# Mutating an antibody against an ester cyclase

The target is an ester cyclase from Actinomycetes, possibly one domain of a larger protein.

Target sequence: MHQELRDFYRLYLEMVNSHEFARIGEFFHDTIDFNGTSLTRDDMAAWMRGNIAAVPDLWLTADEPIVEGSRLAVRIIISGTPQQEWLGLAPNGATVTFSETAFYEVEEGRFRSIRNLMDMDSLRAQLLA

Its site runs through strand and loop residues D33 to T40 and a helix carrying D43 and W47, with further patches around L87 and M120. The binder is an antibody Fv, numbered sequentially along each chain.

Starting design: VH: EVQLLESGGRLVQPGGSLTLSCAASGFYYLILYDSWLRQAPGKGLEWVSGIKVSSGTTYYAASVKGRFTISRDNSKNTLYLQMNSLTADDTAVYYCAKTLLFLAGSYALVYWGQGTLVTVSS VL: DIQMTQSPSTLSASVGDRVNITCRASQSISNLLAWYQQKPGKAPKFLMYKASVLQTGVPSRFSGSGSGTEFTLTISSLQPDDFATYYCQHTYSPLITFGQGTKVEIK

This is the structural model for those sequences.
């Protein structure tokens, strides 16, 4: 069970990092609860494609997920060099590195809910320098 | 939990000025667009003004353009509406509302405050 | 500006009735339409977006349909909690407009 969820998360990150967003349905239900708002998996795929368009070298690594039942808590390290406006911030040529903390609920082999927070203060400081 | 709280609504004389503010708490990094809306007593919803969080680009309804100014203090995560040359037609409950960045290309108003009443009367 | 036209303005109905509210846009907005419910003295409540995607906590008796210029909000079996005013909003551009509202009243 817990190793199965860690393997699921590893495969999820592989999909994201390889930009294989057509595979979104392997990891997401048709709708998910994202920070209290219902979104479709097509919305999530479109958002991920937008991130890659803005940051072509975007790369995510994660610490070993903390697993409790069907829930995961993950610290993610995000790096890349923005080439256009990203997350509301103009590029400055820098390669940025910052963290995200995310909590997930997995239901029947797919994400049902996500609660996340990105370290936007760190990102902002790097792009305003 | 995202919470929006408007303040600054009060009774003002015609021709007067007033500033409304909207304080936000909770998760705000992913807000695309901030809006002010109003609803006169017994009337429908009317969008008044909006501002794109990243660029600062502002938009106004024709009924308020030139009299109202929307602004944001990003460091305080606070939205403002400066209202000048007020008339009785501006009497309404004013709401702030926010659009999520993840809904890029969609201006759905996901979070709403509870409103603040502005009354313009002599 | 995109103009939104709702009909009817007022709808009288009984508990258990099927209710349809129509919203028309002055130009194609694809499926970029949201619906809101408002009760007296309260802020509007966000019900759905993209014409048909319900928010968490909205009862399944609510559904939406349409694309292009014509959209419908349906309540399949009206409940006492559903007597309210409903608004459509295009989500197509930053110059936001609403329909005039539809008040659903007890018959």
């Amino acid at each position: 069970m817990h190793q199965e969820l860690r393997d699921f998360y590893r495969l999820y990150l592989e999909m994201v990092n390889s930009h294989e967003f057509a595979r979104i349905g392997e990891f997401f239900h048709d709708t998910i609860d994202f920070n209290g708002t219902s979104l479709t998996r097509d919305d999530m795929a479109a958002w991920m494609r937008g991130n890659i368009a803005a940051v072509p070298d975007l790369w995510l690594t994660a610490d070993e997920p903390i697993v409790e039942g069907s829930r995961l808590a993950v610290r993610i390290i995000i790096s890349g060099t923005p080439q256009q406006e990203w997350l509301g911030l103009a590029p400055n040529g820098a390669t940025v590195t910052f963290s995200e903390t995310a909590f997930y609920e997995v239901e029947e082999g797919r994400f049902r809910s996500i609660r996340n927070l990105m370290d936007m203060d760190s990102l902002r400081a790097q792009l305003l320098a | 939990e995202v919470q929006l709280l408007e303040s600054g609504g009060r009774l003002v004389q015609p021709g007067g000025s007033l500033t409304l503010s909207c304080a936000a708490s909770g998760f705000y990094y992913l807000i695309l667009y901030d809006s002010w809306l109003r609803q006169a007593p017994g009337k429908g919803l009317e969008w008044v003004s909006g501002i794109k969080v990243s660029s600062g680009t502002t938009y106004y309804a024709a009924s308020v353009k030139g009299r109202f100014t929307i602004s944001r203090d990003n460091s305080k995560n606070t939205l403002y509406l400066q209202m000048n040359s007020l008339t009785a037609d501006d009497t309404a409950v004013y709401y702030c509302a926010k659009t999520l960045l993840f809904l890029a290309g969609s201006y759905a108003l996901v979070y709403w405050g509870q409103g603040t009443l502005v009354t313009v009367s002599s | 500006d995109i103009q939104m036209t709702q009909s009817p303005s007022t709808l009288s109905a009984s508990v258990g009735d099927r209710v349809n509210i129509t919203c028309r846009a002055s130009q194609s907005i694809s499926n970029l339409l949201a619906w809101y419910q408002q009760k007296p003295g309260k802020a509007p409540k966000f019900l759905m977006y993209k014409a048909s995607v319900l928010q968490t906590g909205v009862p399944s008796r609510f559904s939406g349909s349409g694309s292009g210029t014509e959209f419908t909000l349906t309540i399949s079996s009206l409940q006492p909690d559903d007597f309210a005013t409903y608004y459509c909003q295009h989500t197509y551009s930053p110059l936001i407009t609403f329909g005039q509202g539809t008040k659903v009243e007890i018959k």

All structures and effects here are computed predictions, and real binding may differ. Each variant is compared with the working design, the best so far.

## Light-chain Y49->F

Framework residue Y49 rests on target L39 and hydrogen-bonds to D43 and the backbone of S38 and T40. What happens without its hydroxyl?

Result: The predicted effect is negative. No reliable binding pose emerges. Phenylalanine keeps the ring, so the missing hydrogen bonds are the likely cause.

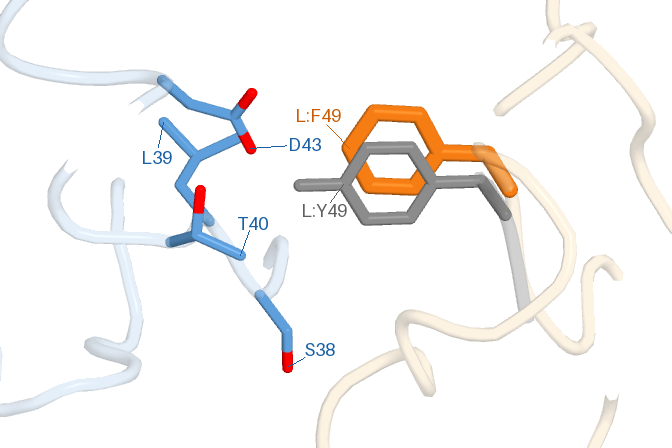
Light-chain Y49->F beside target S38, L39, T40 and D43, with the old side chain gray, the new orange and target residues blue. In every panel, a dashed line is a polar contact in that particular model; some don't hold up in repeat predictions, and the text doesn't count them.

## Heavy-chain Y111->F

Y111 in CDR-H3 only grazes target N35 and T37. Does this hydroxyl matter?

Result: The predicted effect is about neutral, and the working design stays. F111 still brushes T37, and the hydroxyl probably adds little at this edge.

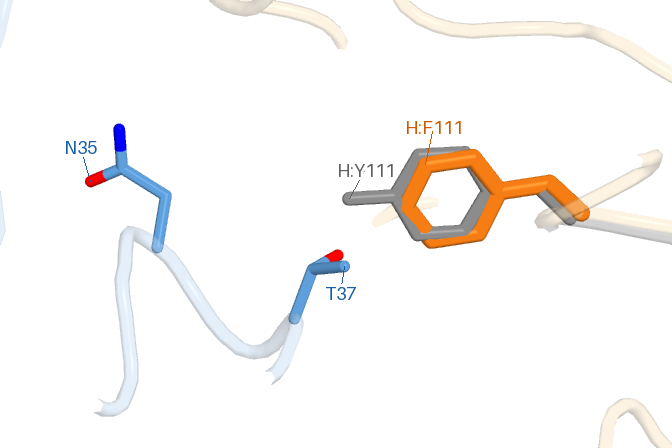
Heavy-chain Y111->F beside target N35 and T37.

## Heavy-chain F102->L and A104->G

In CDR-H3, F102 sits against hydrophobic target residues F34, L39 and W47, while A104 makes no lasting contact. What does shrinking both do?

Result: The pair is expected to hurt. The antibody's placement becomes uncertain. Leucine may fit less well, or glycine may loosen the loop.

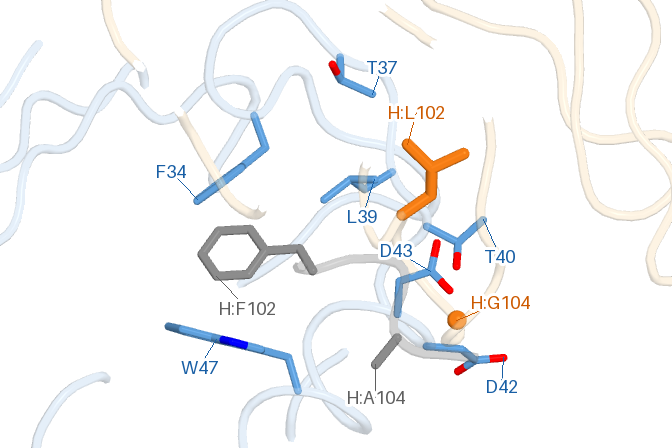
Heavy-chain F102->L and A104->G, overlaid on the earlier pose, near target F34, L39, D43 and W47.

## Heavy-chain Y29->R

Y29 in CDR-H1 lies against target L117 and M120. How does arginine fare here?

Result: The predicted effect is negative, with no dependable pose. A charged group probably suits these nonpolar neighbours poorly.

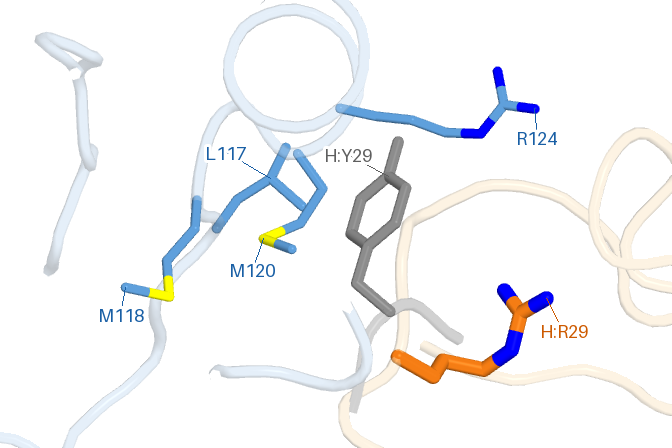
Heavy-chain Y29->R near target L117, M118, M120 and R124.

## Heavy-chain L103->F

L103 in CDR-H3 touches target L39. What does a larger, aromatic side chain do?

Result: Little change is expected, so leucine stays. F103 reaches target T37 as well as L39, and heavy-chain L30 meets M120, but heavy-chain L100 loses T37. The gains and loss may cancel.

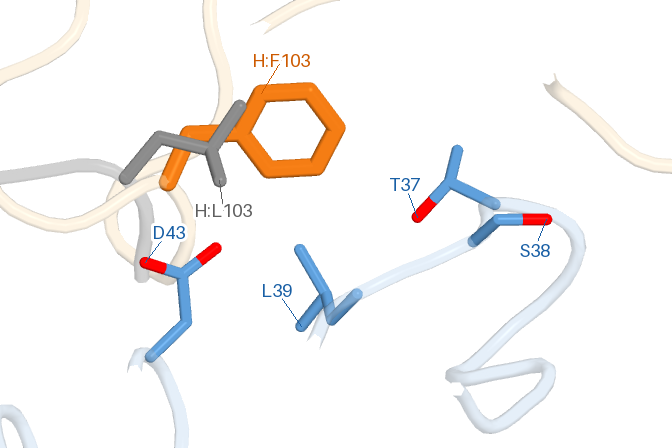
Heavy-chain L103->F near target T37 and L39.

## Heavy-chain S54->T and light-chain Y49->N

S54 in CDR-H2 touches target G88, while Y49 engages target S38, L39, T40 and D43. How do other polar residues compare?

Result: This variant is expected to hurt, and it cannot be placed with confidence. Asparagine may be too short to reach tyrosine's partners, though threonine could also contribute.

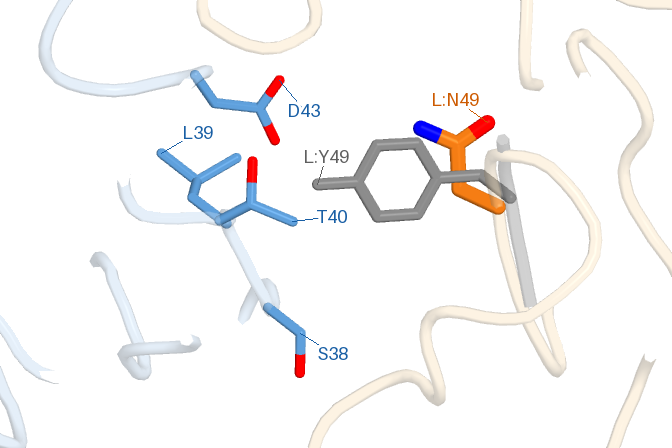
Light-chain Y49->N beside target S38, L39, T40 and D43.

## Heavy-chain L100->I, light-chain K50->V and Q55->V

L100 in CDR-H3 contacts target T37. In CDR-L2, K50 forms a salt bridge with target D43, and Q55 hydrogen-bonds to the S38 backbone. What if all become β-branched and nonpolar?

Result: The predicted effect is negative. No convincing pose remains. Valine's side chain can make neither polar interaction, a plausible explanation, although no mutation is isolated.

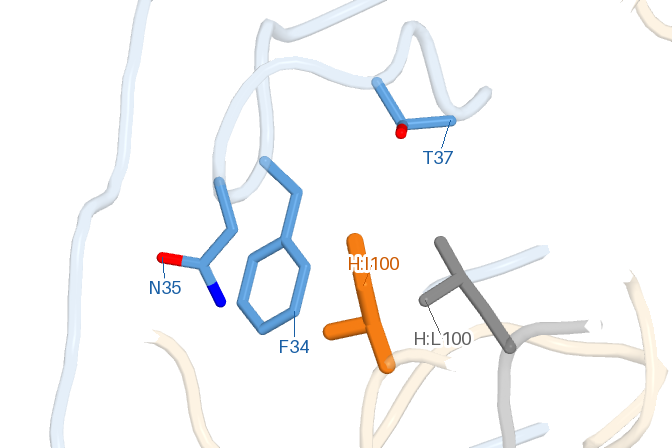
Heavy-chain L100->I near target F34, N35 and T37.

## Heavy-chain F102->I

The F102 ring meets target F34, L39 and W47. How does isoleucine compare?

Result: The mutation is expected to help and joins the working design. I102 keeps those partners. Heavy-chain Y29 gains a hydrogen bond to the target N35 backbone and heavy-chain L30 reaches M120, while heavy-chain F27 leaves N35. The compact side chain may let neighbouring loops settle differently.

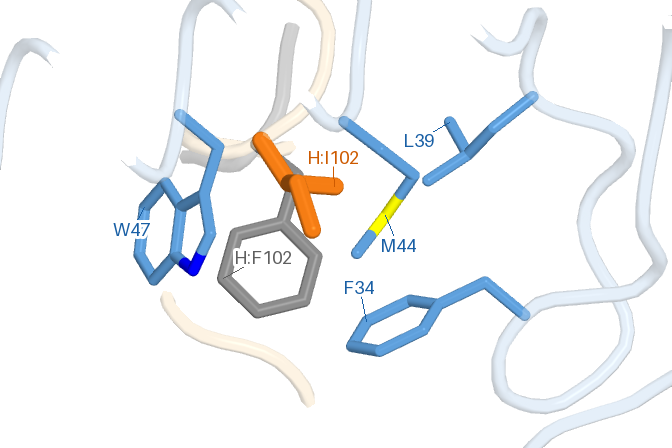
Heavy-chain F102->I among target F34, L39, M44 and W47.

## Heavy-chain L32->K and A104->T, light-chain T56->N

L32 in CDR-H1 has no stable contact, and A104 now grazes target D43. T56 in CDR-L2 hydrogen-bonds to target D33 and S38. What do these mutations do together?

Result: Their predicted effect is positive, and all are carried forward. N56 keeps threonine's contacts, T104 brushes target A46, and K32 has no steady partner. The contacts do not explain the gain.

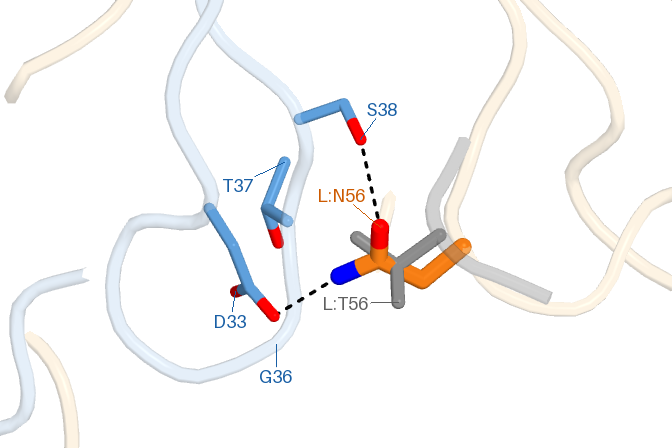
Light-chain T56->N near target D33 and S38.

## Heavy-chain Y29->L

In the current working design, Y29 no longer touches the target consistently. What does leucine do in its place?

Result: Leucine is expected to help and is kept. L29 rests against target N35, and heavy-chain Y28 gains contact with target L117. The smaller residue may seat CDR-H1 better.

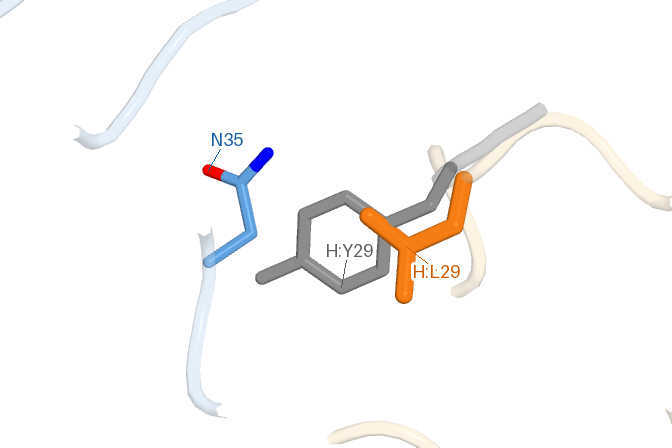
Heavy-chain Y29->L beside target N35.

## Heavy-chain L101->M and S106->N

In CDR-H3, L101 contacts target W47 and L87, while S106 has no regular partner. What follows from lengthening both?

Result: The predicted effect is positive, and both enter the working design. M101 retains W47 and L87, N106 stays unengaged, and the light-chain L54 backbone gains a hydrogen bond to target S38. Flexible methionine may fit more comfortably, but the credit belongs to the pair.

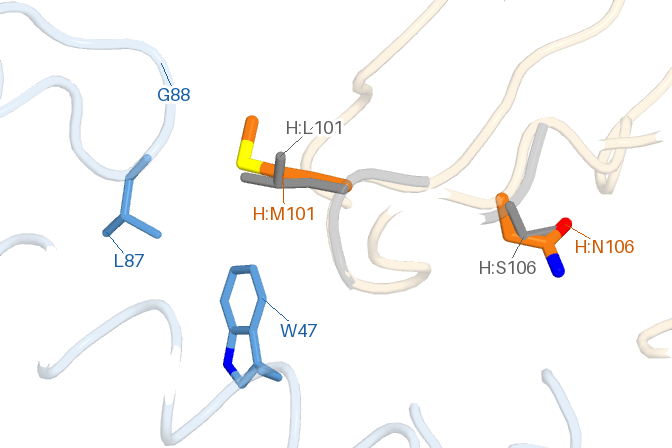
Heavy-chain L101->M and S106->N with target W47, L87 and G88.

## Heavy-chain I102->T

I102 now nestles among target F34, L39, M44 and W47. How does threonine, also β-branched, compare?

Result: It is expected to hurt. T102 keeps F34 and W47 but loses L39 and M44, although heavy-chain T104 settles against target A46. Threonine is probably too small and polar for this patch.

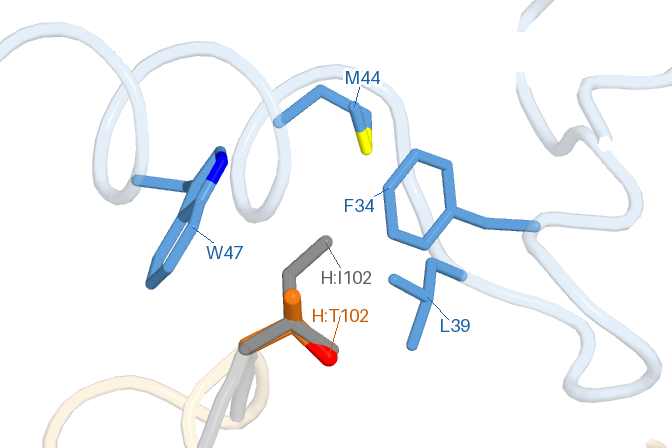
Heavy-chain I102->T among target F34, L39, M44 and W47.

## Heavy-chain L30->V and M101->W, light-chain Y49->S

L30 in CDR-H1 touches target M120, and M101 touches W47 and L87. Y49 lies on target L39 and hydrogen-bonds to D43 and the T40 backbone. What does redistributing bulk do?

Result: The predicted effect is strongly negative. V30 adds target L87, W101 leaves W47 to lie along E85 to G88, and heavy-chain S54 gains contacts with that loop. However, S49 loses tyrosine's contacts, and heavy-chain L100 leaves target T37. Gains at the edge apparently cannot replace losses at the centre.

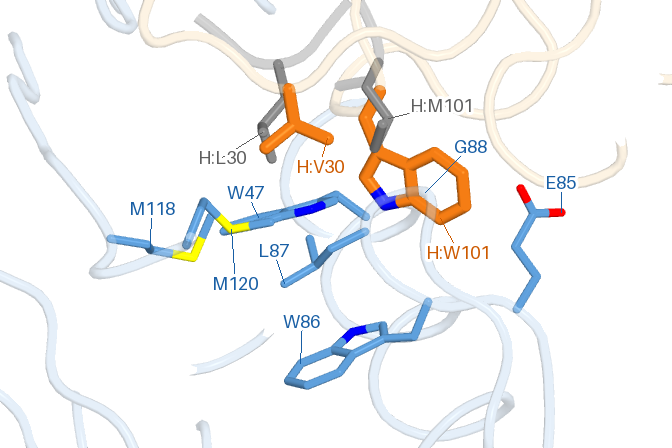
Heavy-chain M101->W and L30->V near target W47, E85 to G88 and M120.

## Heavy-chain L100->I and V110->I, light-chain Y49->R

L100 rests on target T37, which V110 in CDR-H3 only skims. Y49 engages target L39, T40 and D43. How do isoleucines and a positive charge fare?

Result: The combination is expected to hurt. The isoleucines keep similar contacts. R49 forms a salt bridge with D43 and a hydrogen bond to the S38 backbone, but loses L39 and T40. Heavy-chain I102 loses target M44, and light-chain Q55 trades packing against S38 for a hydrogen bond to the G36 backbone. Charge pairing may not make up for tyrosine's fit.

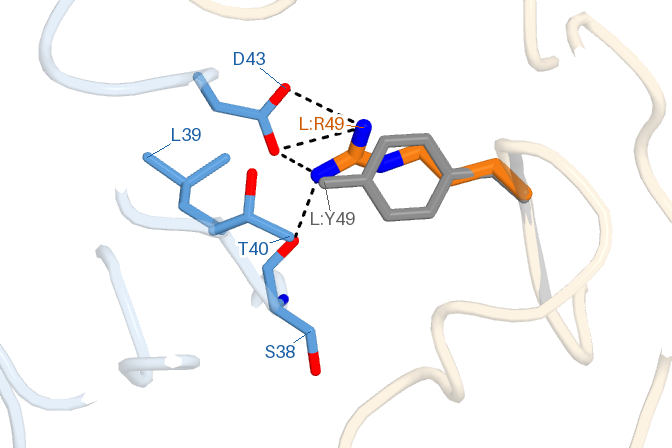
Light-chain Y49->R beside target S38, L39, T40 and D43.

## Heavy-chain L30->S and T104->I, light-chain Y49->R

L30 contacts target M120, T104 lightly touches A46 and W47, and Y49 meets L39, T40 and D43. What happens when arginine has these companions?

Result: This variant is expected to hurt greatly. R49, heavy-chain I102 and light-chain Q55 change contacts as in the previous variant. I104 presses against A46 and W47, while S30 loses M120. That lost hydrophobic contact may deepen the penalty, but I104 could also contribute.

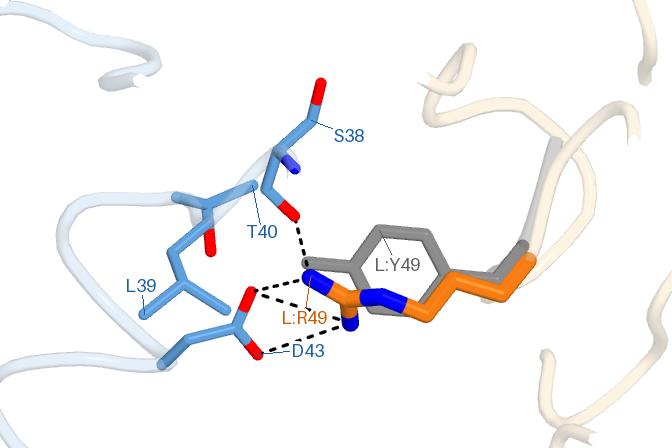
Light-chain Y49->R with target S38, L39, T40 and D43.

## Heavy-chain L30->Y and S54->N, light-chain Y49->E

L30 touches target M120, S54 now hydrogen-bonds to E85 and touches G88, and Y49 hydrogen-bonds to D43 and the T40 backbone. What do a ring, an amide and an acid bring?

Result: The predicted effect is strongly negative. Y30 exchanges M120 for target N116, M118 and a hydrogen bond to the L117 backbone. N54 touches E85 and G88 without serine's hydrogen bond. E49 puts a negative charge beside D43, so repulsion probably contributes.

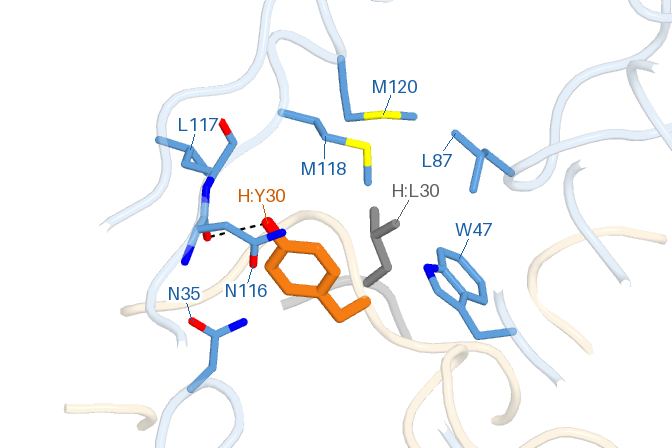
Heavy-chain L30->Y near target N116, L117, M118 and M120.

## The final design

The best design carries heavy-chain Y29->L, L32->K, L101->M, F102->I, A104->T and S106->N, plus light-chain T56->N. It is predicted to be far better than the start, with a confidently modelled interface.

Final design: VH: EVQLLESGGRLVQPGGSLTLSCAASGFYLLIKYDSWLRQAPGKGLEWVSGIKVSSGTTYYAASVKGRFTISRDNSKNTLYLQMNSLTADDTAVYYCAKTLMILTGNYALVYWGQGTLVTVSS VL: DIQMTQSPSTLSASVGDRVNITCRASQSISNLLAWYQQKPGKAPKFLMYKASVLQNGVPSRFSGSGSGTEFTLTISSLQPDDFATYYCQHTYSPLITFGQGTKVEIK

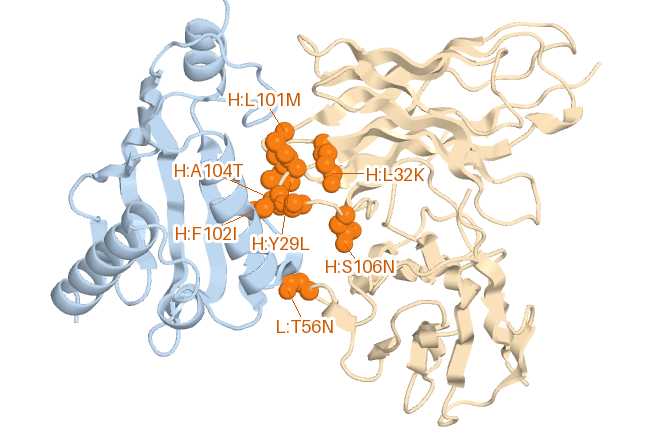
The final complex, with the target pale blue, the binder pale orange and mutated side chains as orange spheres.

## What this target wants

The predictions favor nonpolar CDR-H3 side chains: heavy-chain I102 against target F34, L39, M44 and W47, and heavy-chain M101 against W47 and L87, flanked by leucines at 100 and 103. Shape seems to matter at 102, where isoleucine outperforms phenylalanine. Heavy-chain Y28, L29 and L30 extend the packing to target L117, N35 and M120, respectively, while small, polar heavy-chain S54 hydrogen-bonds to E85.

On the light chain, they favor tyrosine at 49, with its ring on target L39 and its hydroxyl bonded to D43 and the T40 backbone. Light-chain K50 pairs with target D43, and light-chain L54, Q55 and N56 supply hydrogen bonds to target S38 or D33.

They disfavor arginine at heavy-chain 29 and threonine at heavy-chain 102. Every variant replacing light-chain Y49 is expected to hurt, though only phenylalanine is tested alone. Less certainly, the combined variants argue against putting an acid beside target D43, stripping the polar groups from CDR-L2, or giving up contact with target M120.